User: The target is a Complex 1 LYR protein domain-containing protein from Chloropicon, possibly just one domain of it.

Target sequence: MASSTQVGHLFRQYMRAAQKFPDVNVREFLKRRGREEFRKHANETDGTKLKKIITEGEKSIAMIERTSLVYGIYAPKHPSVLMK

Starting nanobody: EVQLVESGGGLVQAGDSLRLSCTASGRFLIIWAMAWFRQAPGKEREFVSVIKMLNDRTDYADSVRGRFSISADSAKNTVYLQMNSLKPEDTAVYYCAVLRFPLPGPLRRESDFDHWGQGTQVTVSS

This is the structural model for those sequences.
Amino acid sequence: MASSTQVGHLFRQYMRAAQKFPDVNVREFLKRRGREEFRKHANETDGTKLKKIITEGEKSIAMIERTSLVYGIYAPKHPSVLMK
Amino acid sequence: EVQLVESGGGLVQAGDSLRLSCTASGRFLIIWAMAWFRQAPGKEREFVSVIKMLNDRTDYADSVRGRFSISADSAKNTVYLQMNSLKPEDTAVYYCAVLRFPLPGPLRRESDFDHWGQGTQVTVSS
């Protein structure tokens, strides 16, 4: 049965996943949107609704983790400023 | 699970305007981009317009640039398509699409989006 403790755990997992994103603008967007989305469910007590929140949140975490790895491969590396 | 509901389609005359809307709903929903595609009878689905939620950047197919305008209300997970100076060749089923995770690039291909609406019919008579 889903619970508010599981949602709190999920939020922390989400924030850890978002923090791994290398682009600062994308990272901060994901963190802000995550806080807003989890806040909407802060007082949710219906077990069926909680289960759906957890399921969809887990999918979002998996997508973020997969995408942050891919984005790191394709994103430009930091420019070197050492040659002056 | 994401549900997309398009509205605002209809029958109009050439030169008229229409405004489409699409609202995304779900229990846990973070949207990176929303887009409109369209499919005319006997043709493949084609890109119309996209908006990225991070910074409201927009892009348009050349065939609609200057006539159509995309906008979003991110608080409501809603995207709008203002369609001005409609032509008979704009007749199509218009589909809303969403992308729920960051993806670099122009986001113009069907494969760039992970959920689709059922479509709303727009018919422009001459």

Where does the nanobody sit?

Advisor: On a mostly helical surface. CDR1 lies against target residues including Tyr14, Glu37 and Phe38, CDR2 covers target Phe29, and CDR3 reaches target Val26, Met63 and Tyr71. Numbering is sequential along each chain, not by an antibody scheme. Every structure and binding outcome here is computed rather than measured.

User: Each mutant builds on the best design so far, the incumbent. True or false: swapping binder Leu29 to Ala would cost some binding.

Advisor: True, the predicted loss is large. Leu29 hydrogen-bonds through its backbone to target Arg33 and Glu37, and the mutant cannot be placed reliably. Alanine has the same backbone, so the larger side chain may help shape the loop.

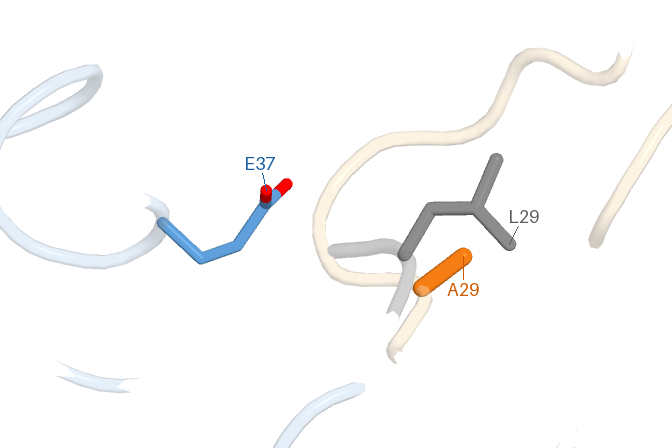
Leu29 to Ala overlaid on the earlier pose near target Glu37, with the old side chain gray, the new one orange and the target blue. Throughout, dashed lines are the polar contacts of just the one model drawn; the text follows the consensus of the predictions, so the two can differ.

User: Would Phe101 to Pro leave the nanobody binding any differently?

Advisor: Yes, more strongly by prediction, making this the incumbent. Proline keeps phenylalanine's contacts with target Met63 and Thr67, while binder Arg100 trades its salt bridge with target Glu56 for contact with Met63. A more compact side chain may fit better here.

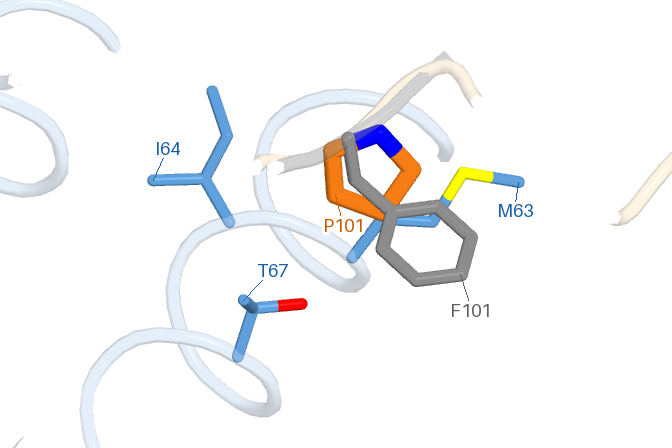
Phe101 to Pro beside target Met63, Ile64 and Thr67.

User: With Leu103 to Trp and Pro104 to Arg, would binding suffer?

Advisor: No, it is predicted to hold steady, and the incumbent stays. Either residue at 103 only grazes the target. Pro104 rests on target Tyr74 and Leu82, whereas arginine lies on Tyr71. That contact may offset the loss of others at target Leu82 and Met83.

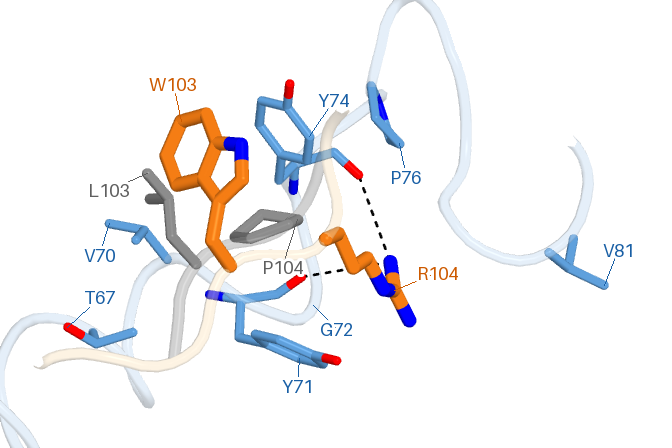
Leu103 to Trp and Pro104 to Arg near target Thr67, Tyr71 and Tyr74.

User: How does Leu29 to Val with Pro101 to Arg fare?

Advisor: It fares worse in the predictions. Val29 keeps both backbone hydrogen bonds, but Arg101 leaves target Met63 and only brushes Thr67, and binder Pro102 loses target Leu30. A charge may suit that largely nonpolar patch poorly, though neither swap is isolated.

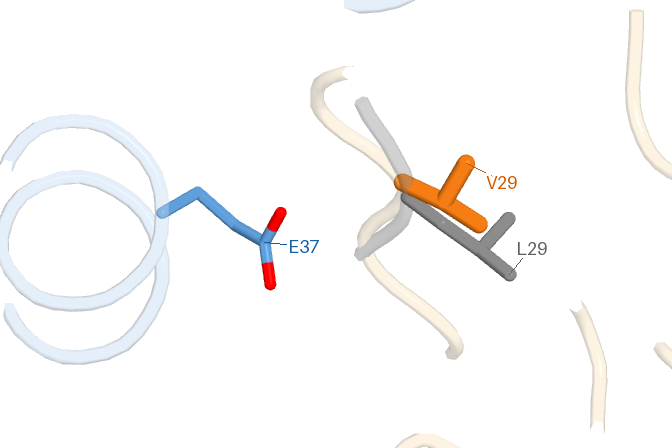
Leu29 to Val beside target Glu37.

User: Would one expect Phe28 to Leu to bind less well?

Advisor: Yes, much weaker binding is expected. Leucine keeps target Glu37 and Phe38 but exchanges Tyr14, Glu56, Gly57 and Ser60 for His41 and Ile53. Binder Arg27 also loses its backbone hydrogen bond to target His41. In this loop setting, leucine seems to fill the pocket less well.

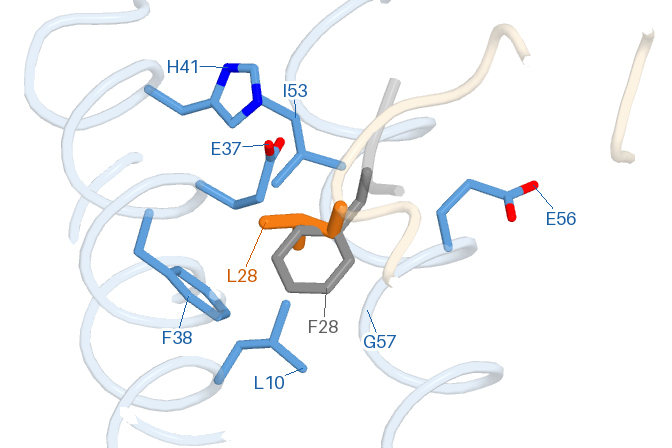
Phe28 to Leu among target Glu37, Phe38, His41 and Ile53.

User: True or false: Phe28 to Trp with Leu54 to Ile would cost some binding.

Advisor: False; predicted binding is about the same, so the incumbent stays. Tryptophan keeps most of phenylalanine's partners, dropping target Ser60 and adding Leu10 and His41. Ile54, like leucine, touches target Asn25, Phe29 and Met83. Both swaps conserve the chemistry, which may explain the tie.

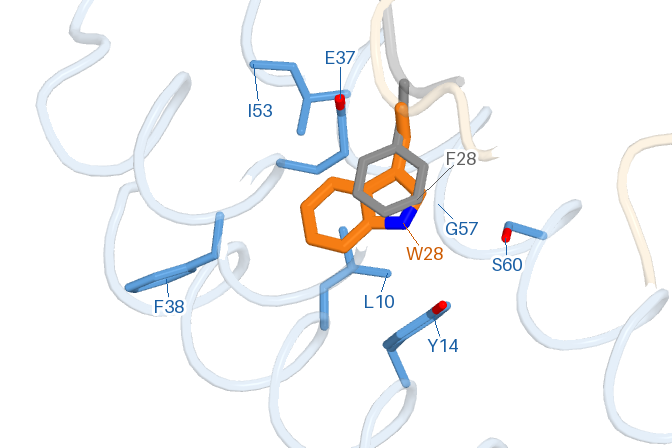
Phe28 to Trp among target Leu10, Tyr14, Glu37 and Phe38.

User: Would Pro104 to Arg alone make any difference?

Advisor: Yes, modelled binding is far weaker. Arginine gives up target Tyr74 and Leu82 and scarcely reaches Val81. Binder Ile30 and Pro102 also lose target Tyr14 and Phe21, respectively. The nanobody appears to shift, and new contacts elsewhere seem not to compensate.

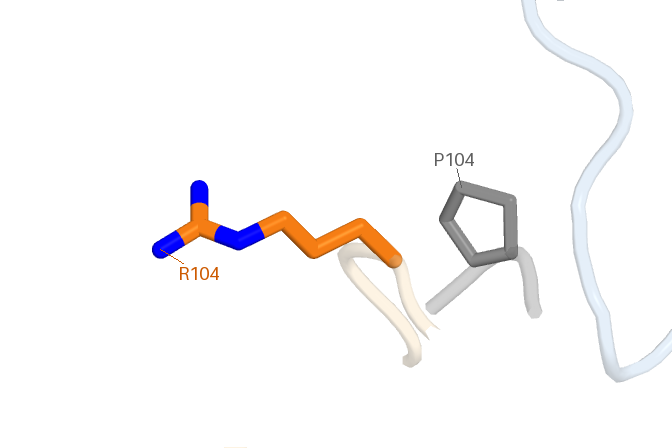
Pro104 to Arg with the old binder overlaid on the new pose and no target residue near enough to draw.

User: With Phe28 to Val, Leu54 to Asn, Arg57 to Ser and Leu103 to Pro, would binding suffer?

Advisor: Yes, severely in the predictions, with no dependable placement. Arg57 and Leu103 hardly touch the target, so likelier causes are shrinking Phe28 beside target Phe38 and making Leu54 polar beside target Phe29, but the effects cannot be separated.

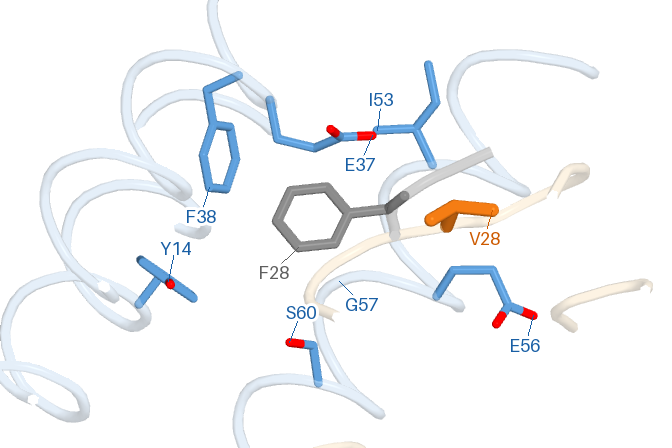
Phe28 to Val overlaid on the earlier pose near target Tyr14, Glu37 and Phe38.

User: How does a mutant with Phe28 to Tyr, Leu29 to Phe, Arg57 to Thr and Pro102 to Asp fare?

Advisor: Far worse by computation, and its position is uncertain. Pro102 sits against target Phe21, Val26 and Leu30, where burying aspartate's charge would plausibly be costly. The other swaps may contribute too.

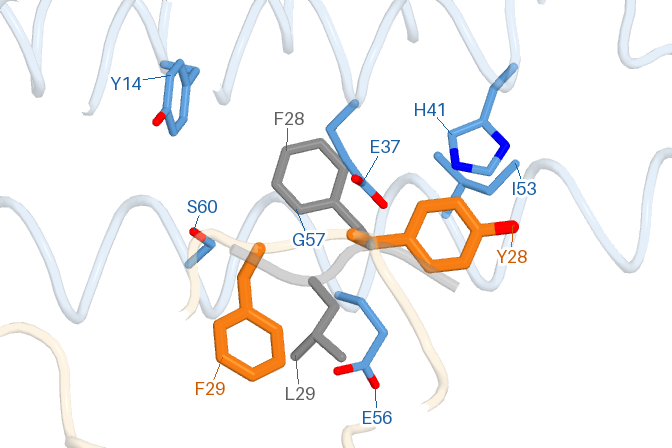
Phe28 to Tyr and Leu29 to Phe overlaid on the earlier pose near target Tyr14, Glu37 and His41.

User: Would one anticipate weaker binding from Ile31 to Val with Asn55 to Ala?

Advisor: Yes, far weaker binding is predicted, with no convincing complex. Ile31 only skims target Phe29, and Asn55 rests on target Met83. These modest contacts do not explain so large a drop.

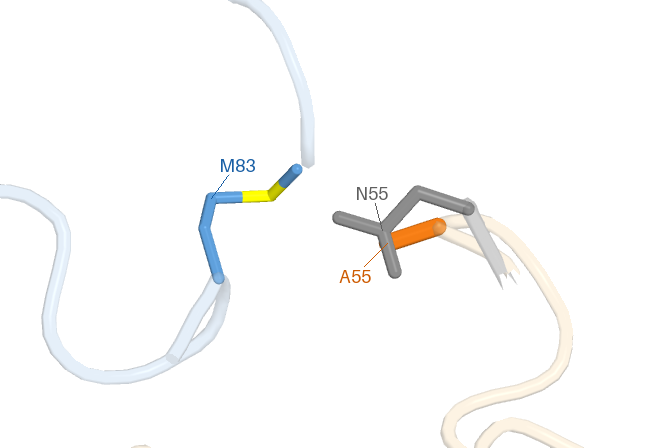
Asn55 to Ala overlaid on the earlier pose beside target Met83.

User: True or false: Ile30 to Thr, Pro101 to Leu, Pro104 to Phe and Gly105 to Leu would cost binding.

Advisor: True, predicted binding falls sharply, and no pose is trustworthy. Threonine offers less nonpolar surface where Ile30 meets target Tyr14, Arg33 and Glu37, and replacing two prolines and a glycine could reshape CDR3.

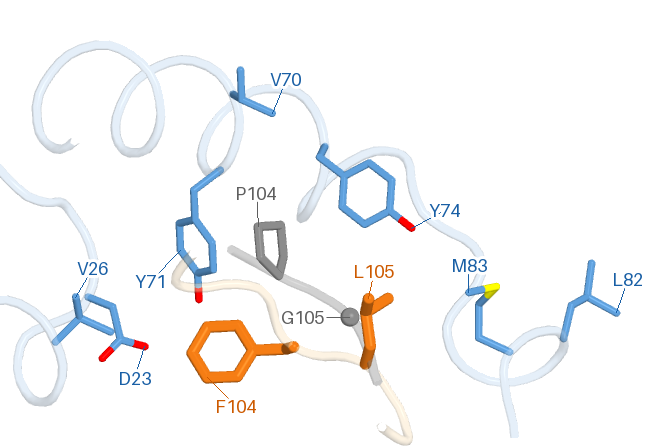
Pro104 to Phe and Gly105 to Leu near target Tyr71, Tyr74 and Leu82.

User: Would Phe28 to Leu, Arg100 to His, Pro102 to Tyr and Gly105 to Gln change binding?

Advisor: Yes, it is computed to be much weaker, without a reliable arrangement. Leu28 alone already harms this incumbent. Tyrosine might also crowd Pro102's spot against target Phe21 and Val26, and Arg100's contact with target Met63 is at risk.

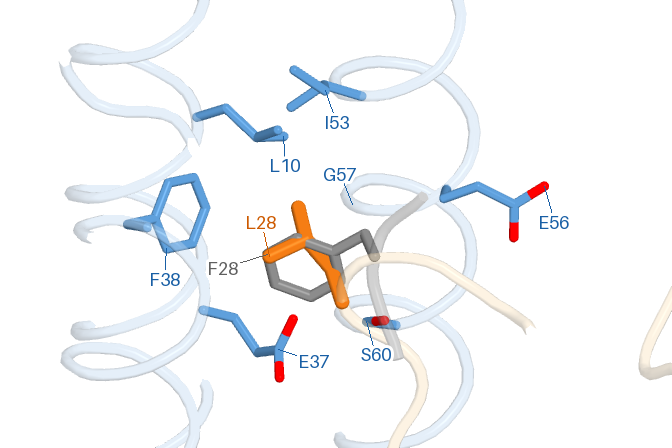
Phe28 to Leu near target Glu37, Phe38 and Ile53.

User: With Phe28 to Ser, Leu29 to Ser, Leu54 to Thr and Pro101 to Asn, would binding suffer?

Advisor: Yes, heavily by prediction, and the docking is unresolved. All four swaps add polarity, probably weakening the nonpolar packing against target Phe38, Phe29 and Met63.

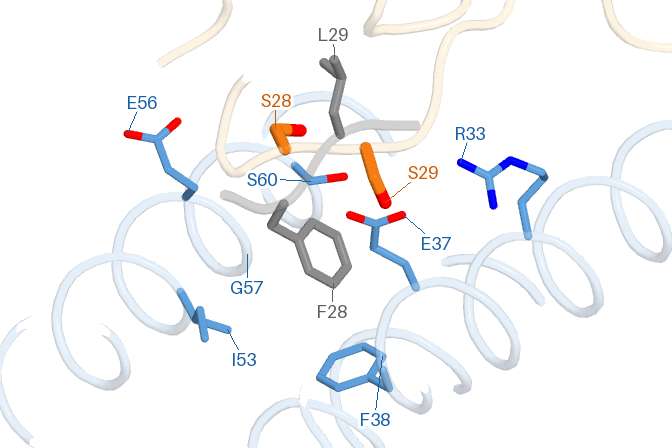
Phe28 to Ser and Leu29 to Ser overlaid on the earlier pose near target Arg33, Glu37 and Phe38.

User: Briefly, how does Phe28 to Met with Pro102 to Thr compare with the incumbent?

Advisor: It is predicted to fare worse. Met28 stays in the pocket and adds backbone hydrogen bonds to target Glu37 and Ser60, but loses Tyr14. Thr102 leaves target Phe21, Val26 and Leu30 for a glancing contact with Thr67. Either loss could matter.

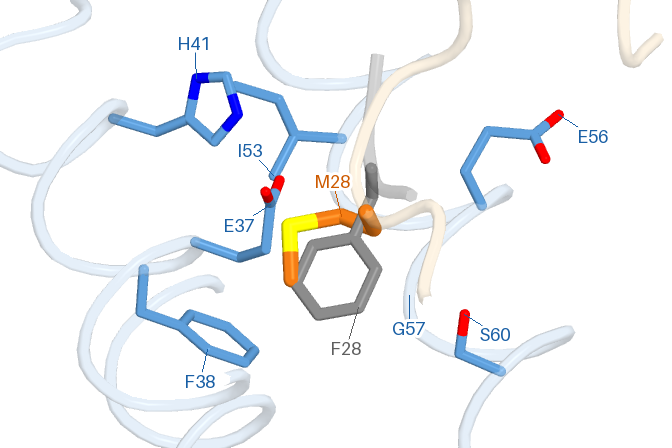
Phe28 to Met among target Glu37, Phe38 and Ser60.

User: Would one expect weaker binding from Trp32 to Phe, Leu54 to Val, Pro101 to Ile and Pro104 to Arg?

Advisor: No, better binding is expected, and this becomes the incumbent. Phe32 keeps target Phe29 and trades Val26 for Leu30 and Met63. Val54 picks up target Val26 in place of Met83, and Ile101 keeps Met63. Arg104 lies against target Tyr71, Ala75 and Pro76 and hydrogen-bonds to Tyr74's backbone. No single swap earns the credit, and arginine's poor showing alone suggests that it depends on its partners.

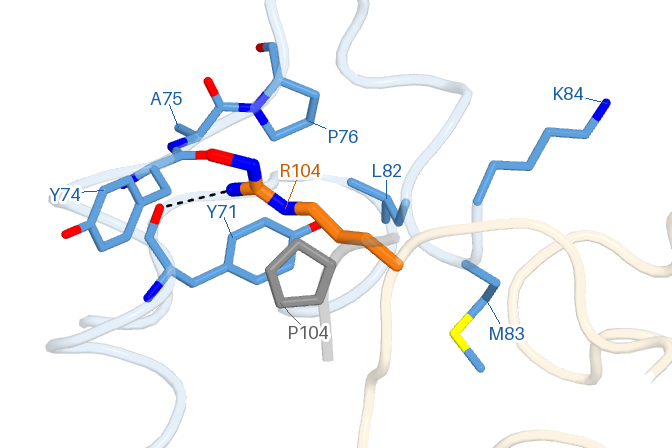
Pro104 to Arg near target Tyr71, Tyr74, Ala75 and Pro76.

User: Would Arg27 to Ile with Phe28 to Leu bind any differently?

Advisor: Yes, more strongly in the predictions, so it takes over as incumbent. Arg27 sits against target Lys49 and Lys52, all positively charged, whereas Ile27 nestles against target Lys52, Ile53 and Glu56. Leu28 gives up target Tyr14 but contacts Glu37, Phe38, His41, Ile53 and Glu56. Relief of repulsion may help, and leucine's earlier failure suggests that its fit depends on the surrounding residues.

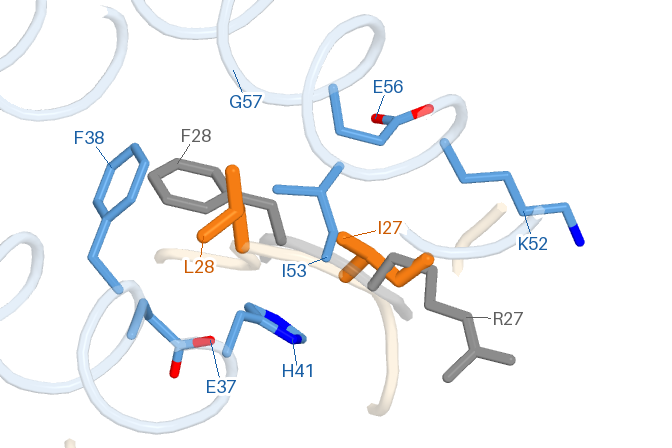
Arg27 to Ile and Phe28 to Leu near target Phe38, His41, Lys52 and Ile53.

User: True or false: Ile27 to Tyr, Leu29 to Ala, Phe32 to Met and Leu107 to Arg would cost binding.

Advisor: True, modelled binding drops. Tyr27 adds target His41 and Lys49, but Met32 loses target Leu30 and Met63. Ala29 keeps its backbone bond to target Arg33, though its earlier result makes it a suspect too. Position 107 has no lasting contact either way.

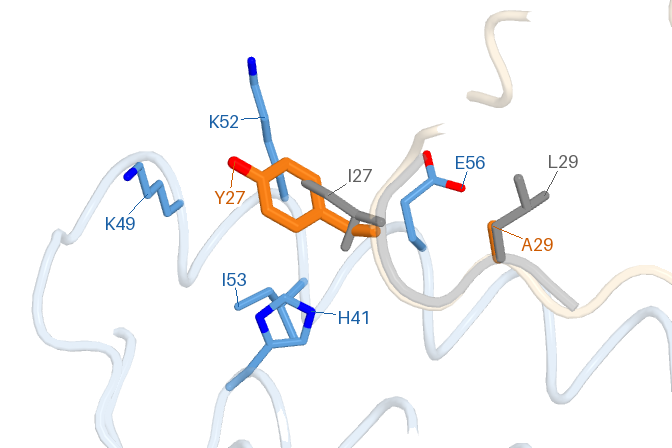
Ile27 to Tyr and Leu29 to Ala with target His41, Lys49, Lys52 and Ile53.

User: Would Arg109 to Ile alter binding?

Advisor: No, predicted binding is essentially unchanged, and the incumbent stays. Neither side chain consistently touches the target, which probably explains it.

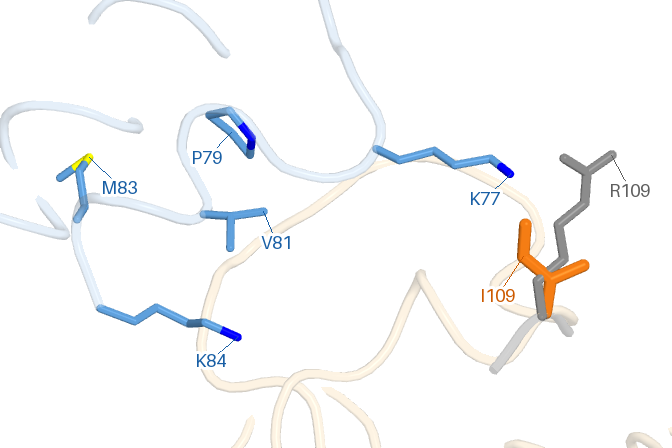
Arg109 to Ile with target Lys77, Pro79 and Val81.

User: Which design is best overall?

Advisor: The one carrying Arg27 to Ile, Phe28 to Leu, Trp32 to Phe, Leu54 to Val, Phe101 to Ile (by way of proline) and Pro104 to Arg. It is predicted to bind far better than the start, with a confidently modelled interface.

Final sequence: EVQLVESGGGLVQAGDSLRLSCTASGILLIIFAMAWFRQAPGKEREFVSVIKMVNDRTDYADSVRGRFSISADSAKNTVYLQMNSLKPEDTAVYYCAVLRIPLRGPLRRESDFDHWGQGTQVTVSS

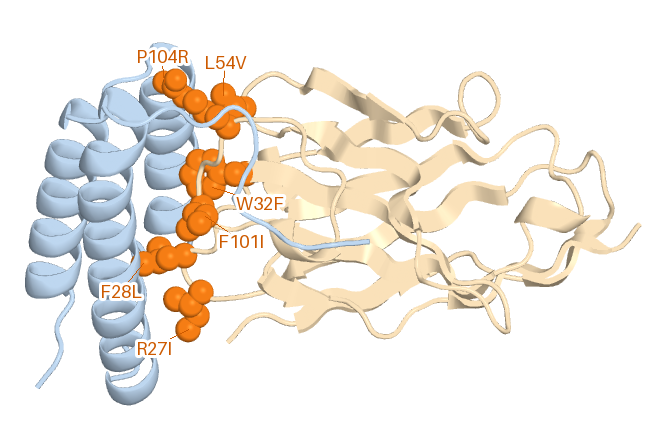
The whole final complex, with the target pale blue, the binder pale orange and side chains that differ from the start as orange spheres.

User: What does this target want from a binder?

Advisor: The predictions favor mostly nonpolar side chains along its helices. In CDR1, they favor uncharged Ile27 beside the target's lysines and a sizeable hydrophobic residue at 28 against target Phe38: an aromatic ring alongside Arg27, or leucine alongside Ile27. Binder Leu29 is worth keeping, while Ile30, Phe32, Met53 and Val54 surround target Phe29.

In CDR3, they favor compact, nonpolar proline or isoleucine at 101 against target Met63, and Pro102 against target Phe21 and Val26. Arg104 holds up only in mutants where it reaches target Tyr71.

They disfavor alanine at binder position 29, along with mutants that put small residues at 28, put polar ones at 101, replace Pro102, or change Ile31 and Asn55 together. Most of those swaps come in groups, so the warnings apply more firmly to the combinations than to any one residue.